The target is the RNA-binding protein Hfq from Clostridium perfringens.

Target sequence: MNKSINNLQDIFLNNARKERIPVTIFLVNGVQLKGIVKGFDSFTVVLDSDGKQQLVYKHAISTVSPAKPILFNSAQVFDN

Starting minibinder: GPKLVKRPMTVTIKRKDGSETTFEREIEVEDDEDADDSPLTIIAAVRGASEEAIEEAIERAQRHARHHKGKINLVILEN

Modelled complex:
């Protein structure tokens, strides 16, 4: 169970979701989406931008940039 | 059990050369009174916008939109 927590991507997205930190999602064609992460799974990220839901497949994402630093729980990040 | 209804989905293909193609496709979704009615945009990427890749992206989007009753847009990025 907790071995999957070493996945920094999942930790990043979950903390952005829980803290309602705005993110900018850079798409592979250079377009930017801004909003709040509402949910995600292994293949998708759901973004809410002013009441519009955008389900973005992860293979369409180049970068996710948070508006402020994502805090990592040190126990989750350094589970060695 | 839930009945299937037909709803339009707007499909936009954004190609590497900057050209865009937009068309509508009828998709089957569940007729669910309690379903979310907010607009949904689904964004996918394909390596080449072949007929097969486009059809697969449409089928995936239909599955993700199955319980959605608001406007549905699919954007396919050719990368």

Nothing here was measured in a lab: the structures and the effect of each edit are computed predictions.

## Candidate 1

What happens with binder edits P39→S, in a loop, and A45→I, in strand 3?

Prediction: Predicted affinity decreases sharply. Originally, P39 and A45 make backbone hydrogen bonds to target Q53 and H59 respectively, and A45 nestles against target H59 and A60. Afterwards the binder cannot be placed reliably. Isoleucine may crowd that spot, though losing proline's rigidity could also matter.

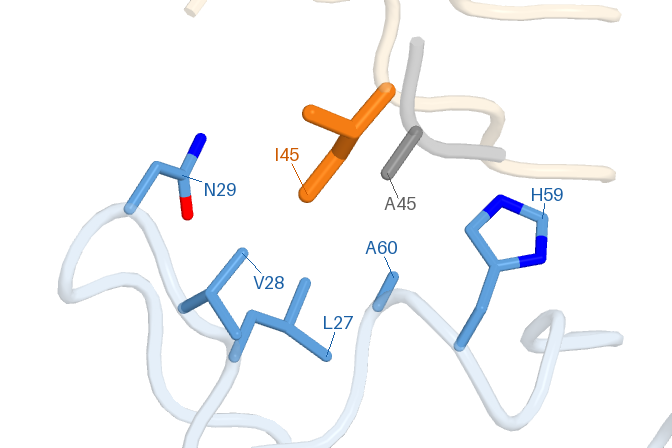
A45→I near target V28, H59 and A60, with the old side chain gray, the new one orange and target residues blue. Dashes in these pictures mark polar contacts in a single prediction; a bond that most other predictions lack is treated as absent in the text.

## Candidate 2

How does the binder fare with A44→V in strand 3 and R60→D in helix 1?

Prediction: The pair is predicted to be harmless, but brings no gain and is dropped. Valine keeps alanine's contact with target Y57 and adds H59, while aspartate hydrogen-bonds to Y57, which arginine only grazed. Contacts elsewhere come and go, perhaps cancelling out.

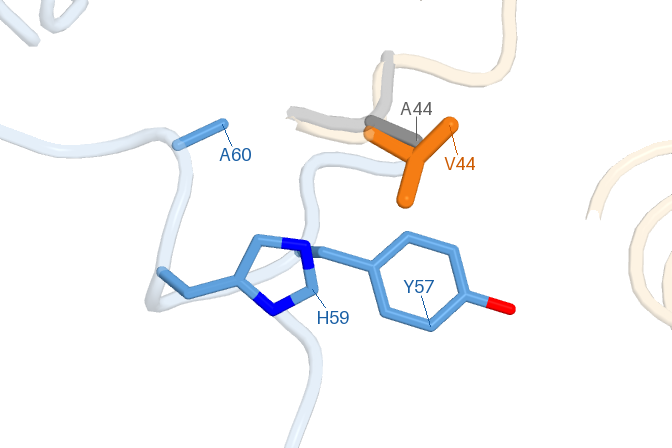
A44→V beside target Y57, H59 and A60.

## Candidate 3

What about T41→N in the binder's strand 3, with N79→L at its tail?

Prediction: These edits are predicted to be harmful. T41 pairs its backbone with target Q53 and L55, and N79 rests on target V28; the edited binder's position is uncertain. Asparagine suits strands less well than threonine, but either edit could be responsible.

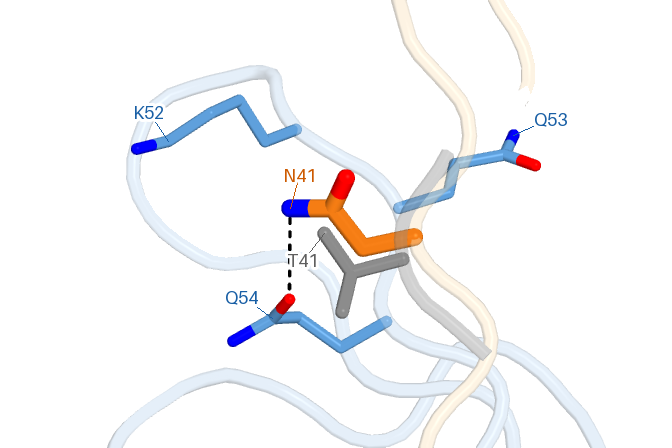
T41→N beside target K52, Q53 and Q54.

## Candidate 4

What does a larger ring, H64→W, do in the binder's helix 1?

Prediction: It is predicted to be very harmful. Histidine lies against target L55 and Y57 and hydrogen-bonds to the latter. With tryptophan no dependable complex emerges, suggesting that the bigger ring cannot reproduce this fit.

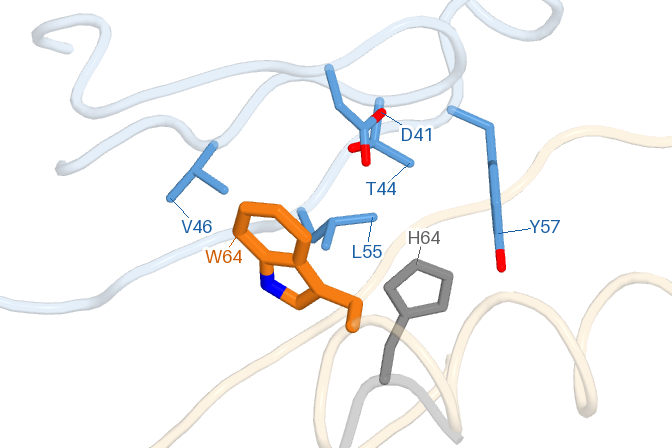
H64→W near target T44, L55 and Y57.

## Candidate 5

How does I43→K, in the binder's strand 3, turn out?

Prediction: Predicted affinity decreases steeply. Isoleucine sits among target L27, L33 and V56 while its backbone pairs with L55 and Y57. Lysine leaves the docking uncertain, probably because burying a charge in this hydrophobic patch is costly.

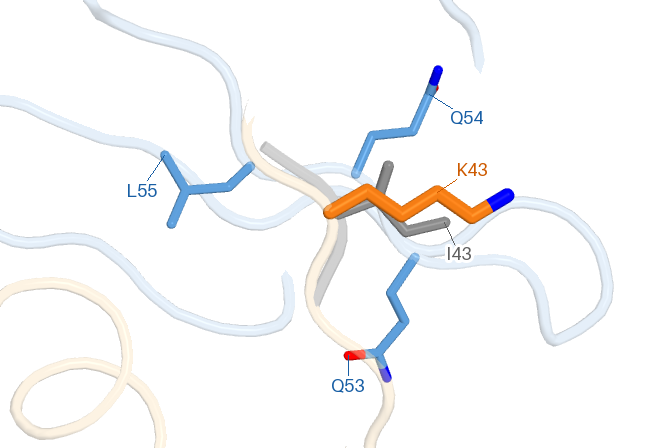
I43→K near target Q53, Q54 and L55, with the old binder laid onto the new pose.

## Candidate 6

And what about I43→Y at the same binder position?

Prediction: This edit is predicted to be helpful, and it joins the running best. Tyrosine keeps isoleucine's backbone bonds and its contacts with target L27, L33 and V56, and also reaches Q54. Its broad, uncharged ring plausibly covers the patch more fully.

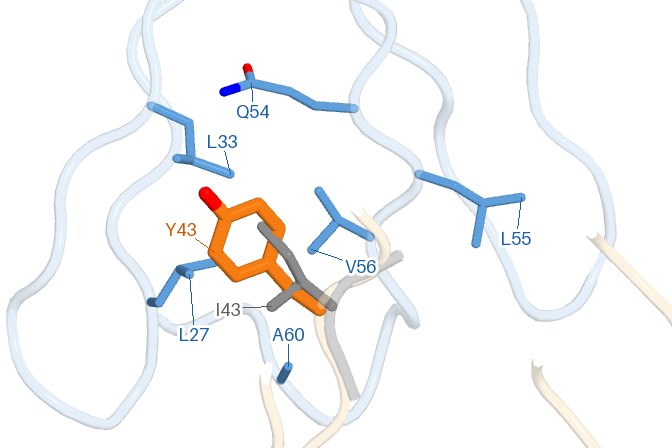
I43→Y among target L27, L33, Q54 and V56.

## Candidate 7

What follows from binder edits A44→H in strand 3 and N79→E at the tail?

Prediction: Predicted affinity decreases greatly. Histidine retains contact with target Y57 and adds packing and a hydrogen bond to H59, while glutamate stays on target V28. Binder R60, which leans on target Y57 in the running best, loses that contact. These shifts hardly explain so large a drop, and an extra hydrogen bond evidently guarantees nothing.

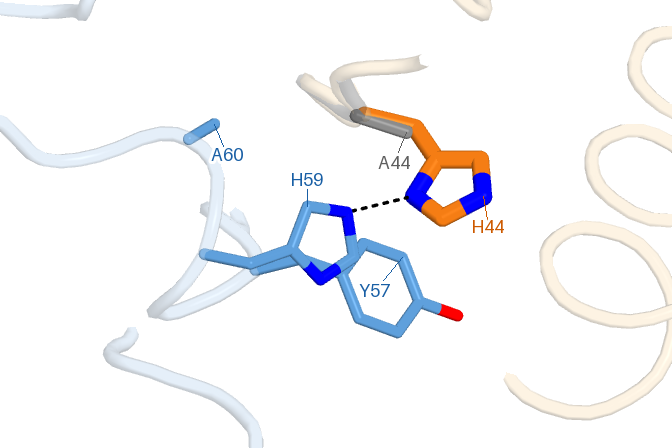
A44→H beside target Y57, H59 and A60.

## Candidate 8

What is the effect of R60→H alone, in the binder's helix 1?

Prediction: The edit is predicted to be harmful. Arginine lies against target Y57, whereas histidine only brushes it. The shorter, stiffer side chain may be unable to settle against that ring.

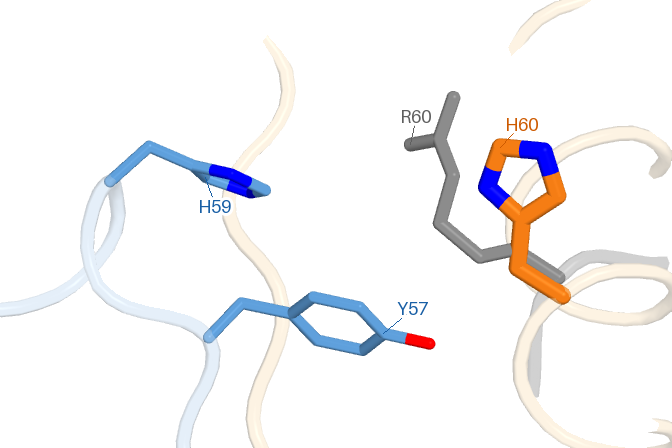
R60→H near target Y57 and H59.

## Candidate 9

How do L40→N in strand 3 and H64→W in helix 1 affect the binder?

Prediction: Together they are predicted to be very harmful. In the running best, L40 touches target Q53, and H64 touches target T44, L55 and Y57. No trustworthy arrangement remains after the edits. Given candidate 4, tryptophan may be enough to explain this, leaving asparagine's role unknown.

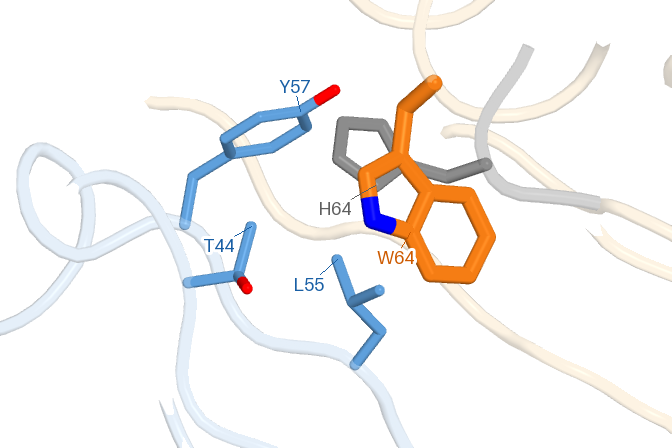
H64→W beside target T44, L55 and Y57.

## Candidate 10

What if the binder's strand 3 takes Y43→T?

Prediction: A large decrease in predicted affinity follows. Of tyrosine's packing partners, threonine keeps only target L33, and the backbone bond to Y57 disappears. The binder's tail gains hydrogen bonds to target N29, but these apparently cannot make up for leaving the hydrophobic patch poorly covered.

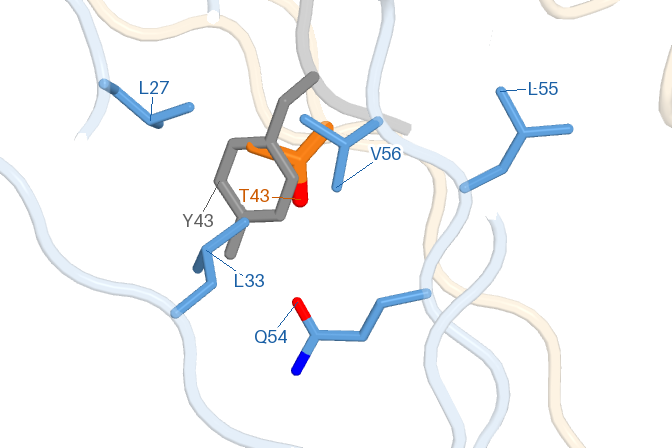
Y43→T among target L27, L33, Q54 and V56.

## Candidate 11

Where do T41→S and Y43→Q, both in the binder's strand 3, lead?

Prediction: Predicted affinity decreases markedly. Both original residues pair with the target's backbone, along Q53, L55 and Y57, and their replacements yield no clear binding mode. Polar glutamine probably suits the hydrophobic patch poorly, and serine may loosen the strand.

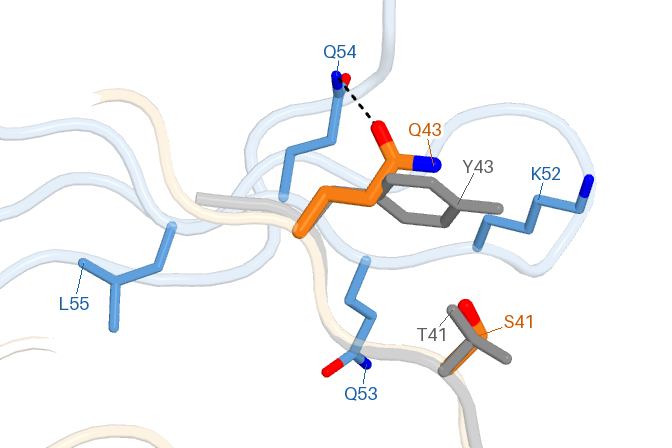
Y43→Q and T41→S near target K52 to L55, with the old binder laid onto the new pose.

## Candidate 12

What comes of H64→F in the binder's helix 1, plus N79→L at its tail?

Prediction: This combination is predicted to be highly harmful. H64 hydrogen-bonds to target Y57 and N79 touches target V28, but the new complex is too uncertain to read. Phenylalanine's ring cannot form that bond, a plausible cause, although leucine may contribute.

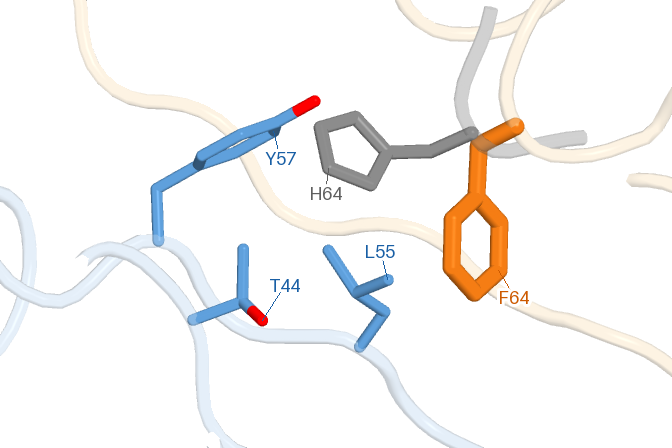
H64→F beside target T44, L55 and Y57.

## Candidate 13

How does the binder respond to P39→N in the loop and Y43→A in strand 3?

Prediction: Its predicted affinity decreases severely. P39 contacts target K52 and Q53, and Y43 spans the hydrophobic patch; without them the binder finds no convincing placement. Alanine is probably too small, though the two effects cannot be separated.

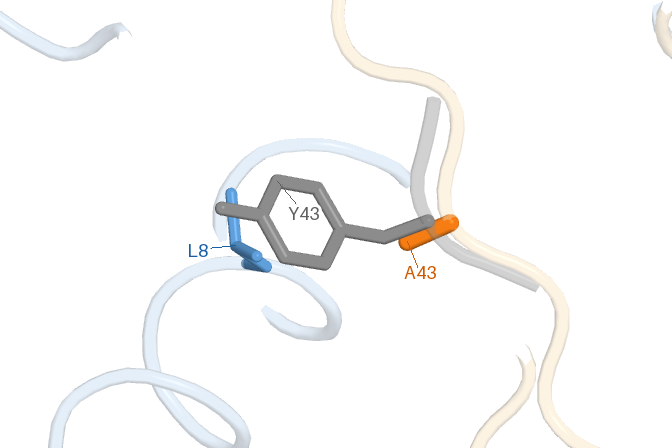
Y43→A with target L8, the old binder laid onto the new pose.

## Candidate 14

What about binder edits K14→I in strand 1 and Y43→V in strand 3?

Prediction: They are predicted to be harmful. Valine keeps the backbone pairing and target L27 and V56, but gives up L33 and Q54. Binder P39, L40 and R60 also lose contacts. Position 14 only skims the target either way, so the smaller side chain at 43 is the likelier cause.

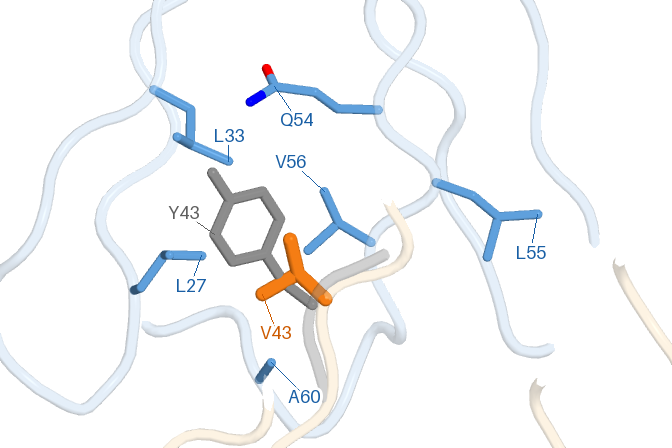
Y43→V among target L27, L33, Q54 and V56.

## Candidate 15

What does A45→V do in the binder's strand 3?

Prediction: Predicted affinity decreases sharply. Valine keeps target A60 and reaches V28, but loses alanine's packing and backbone bond with H59. Binder Y43 also parts from target L27, V56 and Y57, suggesting that the extra bulk pries the strand away.

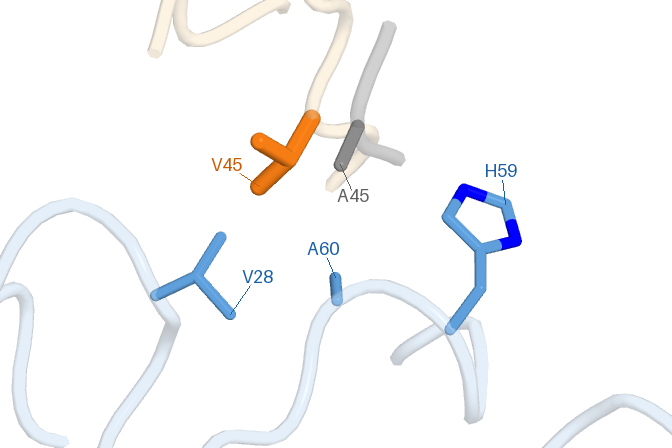
A45→V beside target V28, H59 and A60.

## Candidate 16

How do L77→I in the binder's strand 4 and N79→Q at its tail fare?

Prediction: Predicted affinity increases, and both edits enter the running best. Position 77 still touches target L27 and N29, and position 79 still touches target V28. The fit may be snugger, but the unchanged partners neither explain the gain nor single out an edit.

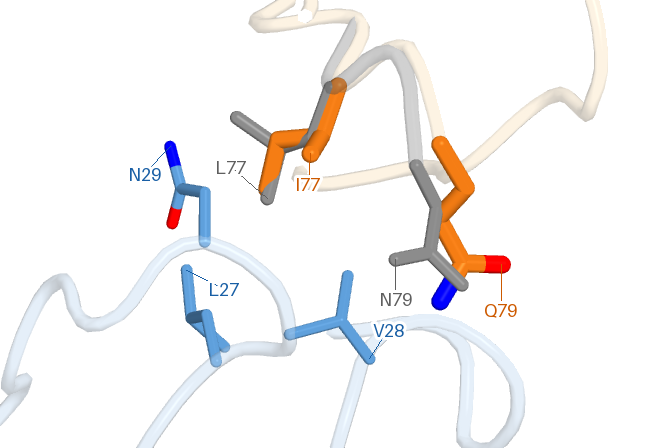
L77→I and N79→Q beside target L27, V28 and N29.

## Candidate 17

What happens with K6→L and K14→I, both in the binder's strand 1?

Prediction: The pair is predicted to be helpful and is carried forward. Position 6 has no consistent target contact before or after. K14 grazes target N29 and V31, and I14 grazes only N29. The contacts do not account for the gain; reduced positive charge or a steadier strand might.

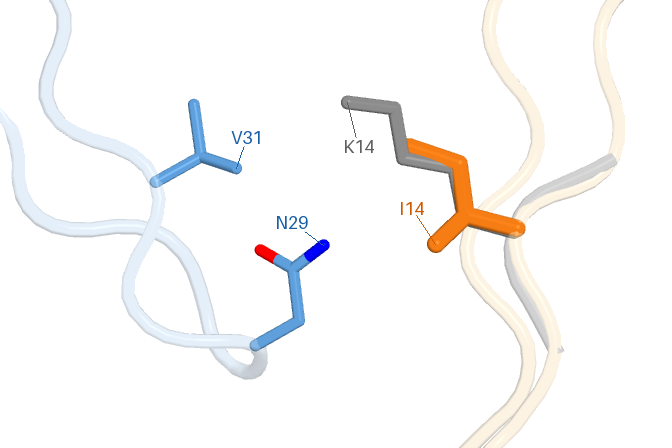
K14→I near target N29 and V31.

## Candidate 18

What does R60→L bring to the binder's helix 1?

Prediction: It is predicted to be harmless, and the running best stays as it is. Leucine rests on target Y57 as arginine does, and binder S38 gains a hydrogen bond to target Q53. Alongside the aspartate and histidine results, this suggests that contact with Y57 matters more than charge here.

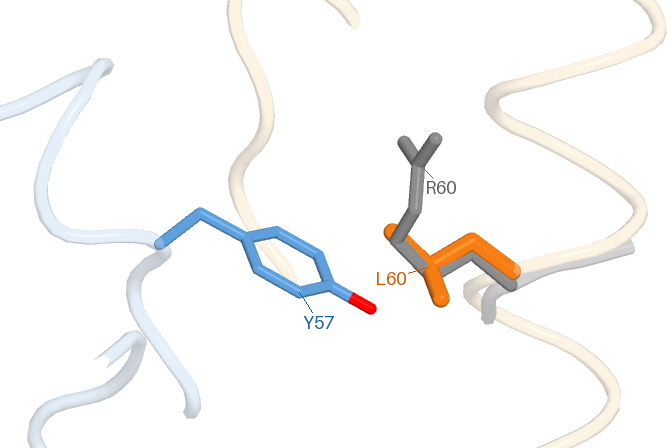
R60→L beside target Y57.

## What the predictions favor

The overall best is candidate 17, carrying K6→L, K14→I, I43→Y, L77→I and N79→Q. Its predicted binding is far better than the starting design's, with moderate confidence in the modelled interface.

Final sequence: GPKLVLRPMTVTIIRKDGSETTFEREIEVEDDEDADDSPLTIYAAVRGASEEAIEEAIERAQRHARHHKGKINLVIIEQ

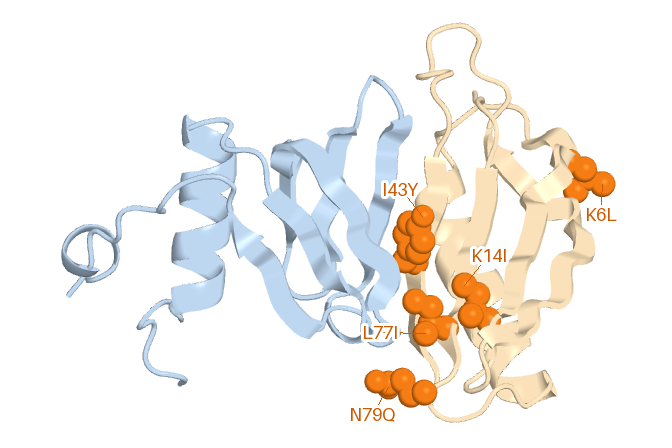
The final complex, with the target pale blue, the binder pale orange and side chains that differ from the start as orange spheres.

The predictions favor a binder whose residues 39 to 45 run along the target's strand, pairing backbones with Q53, L55 and Y57. Binder position 43 needs a large, mostly nonpolar side chain over target L27, L33 and V56, with tyrosine the best tried. Position 45 does best as a small alanine beside target H59 and A60.

In the binder's helix, the predictions prefer histidine at 64 and a residue at 60 that reaches target Y57, such as arginine or leucine. Binder I77 and Q79, against target L27 to N29, are favored as a pair, as are the binder's more distant L6 and I14.

The predictions argue against lysine or small side chains at binder position 43, added bulk at 45, and larger aromatic rings at 64. Edits at 39 to 41 also call for caution, though they appear only alongside other changes.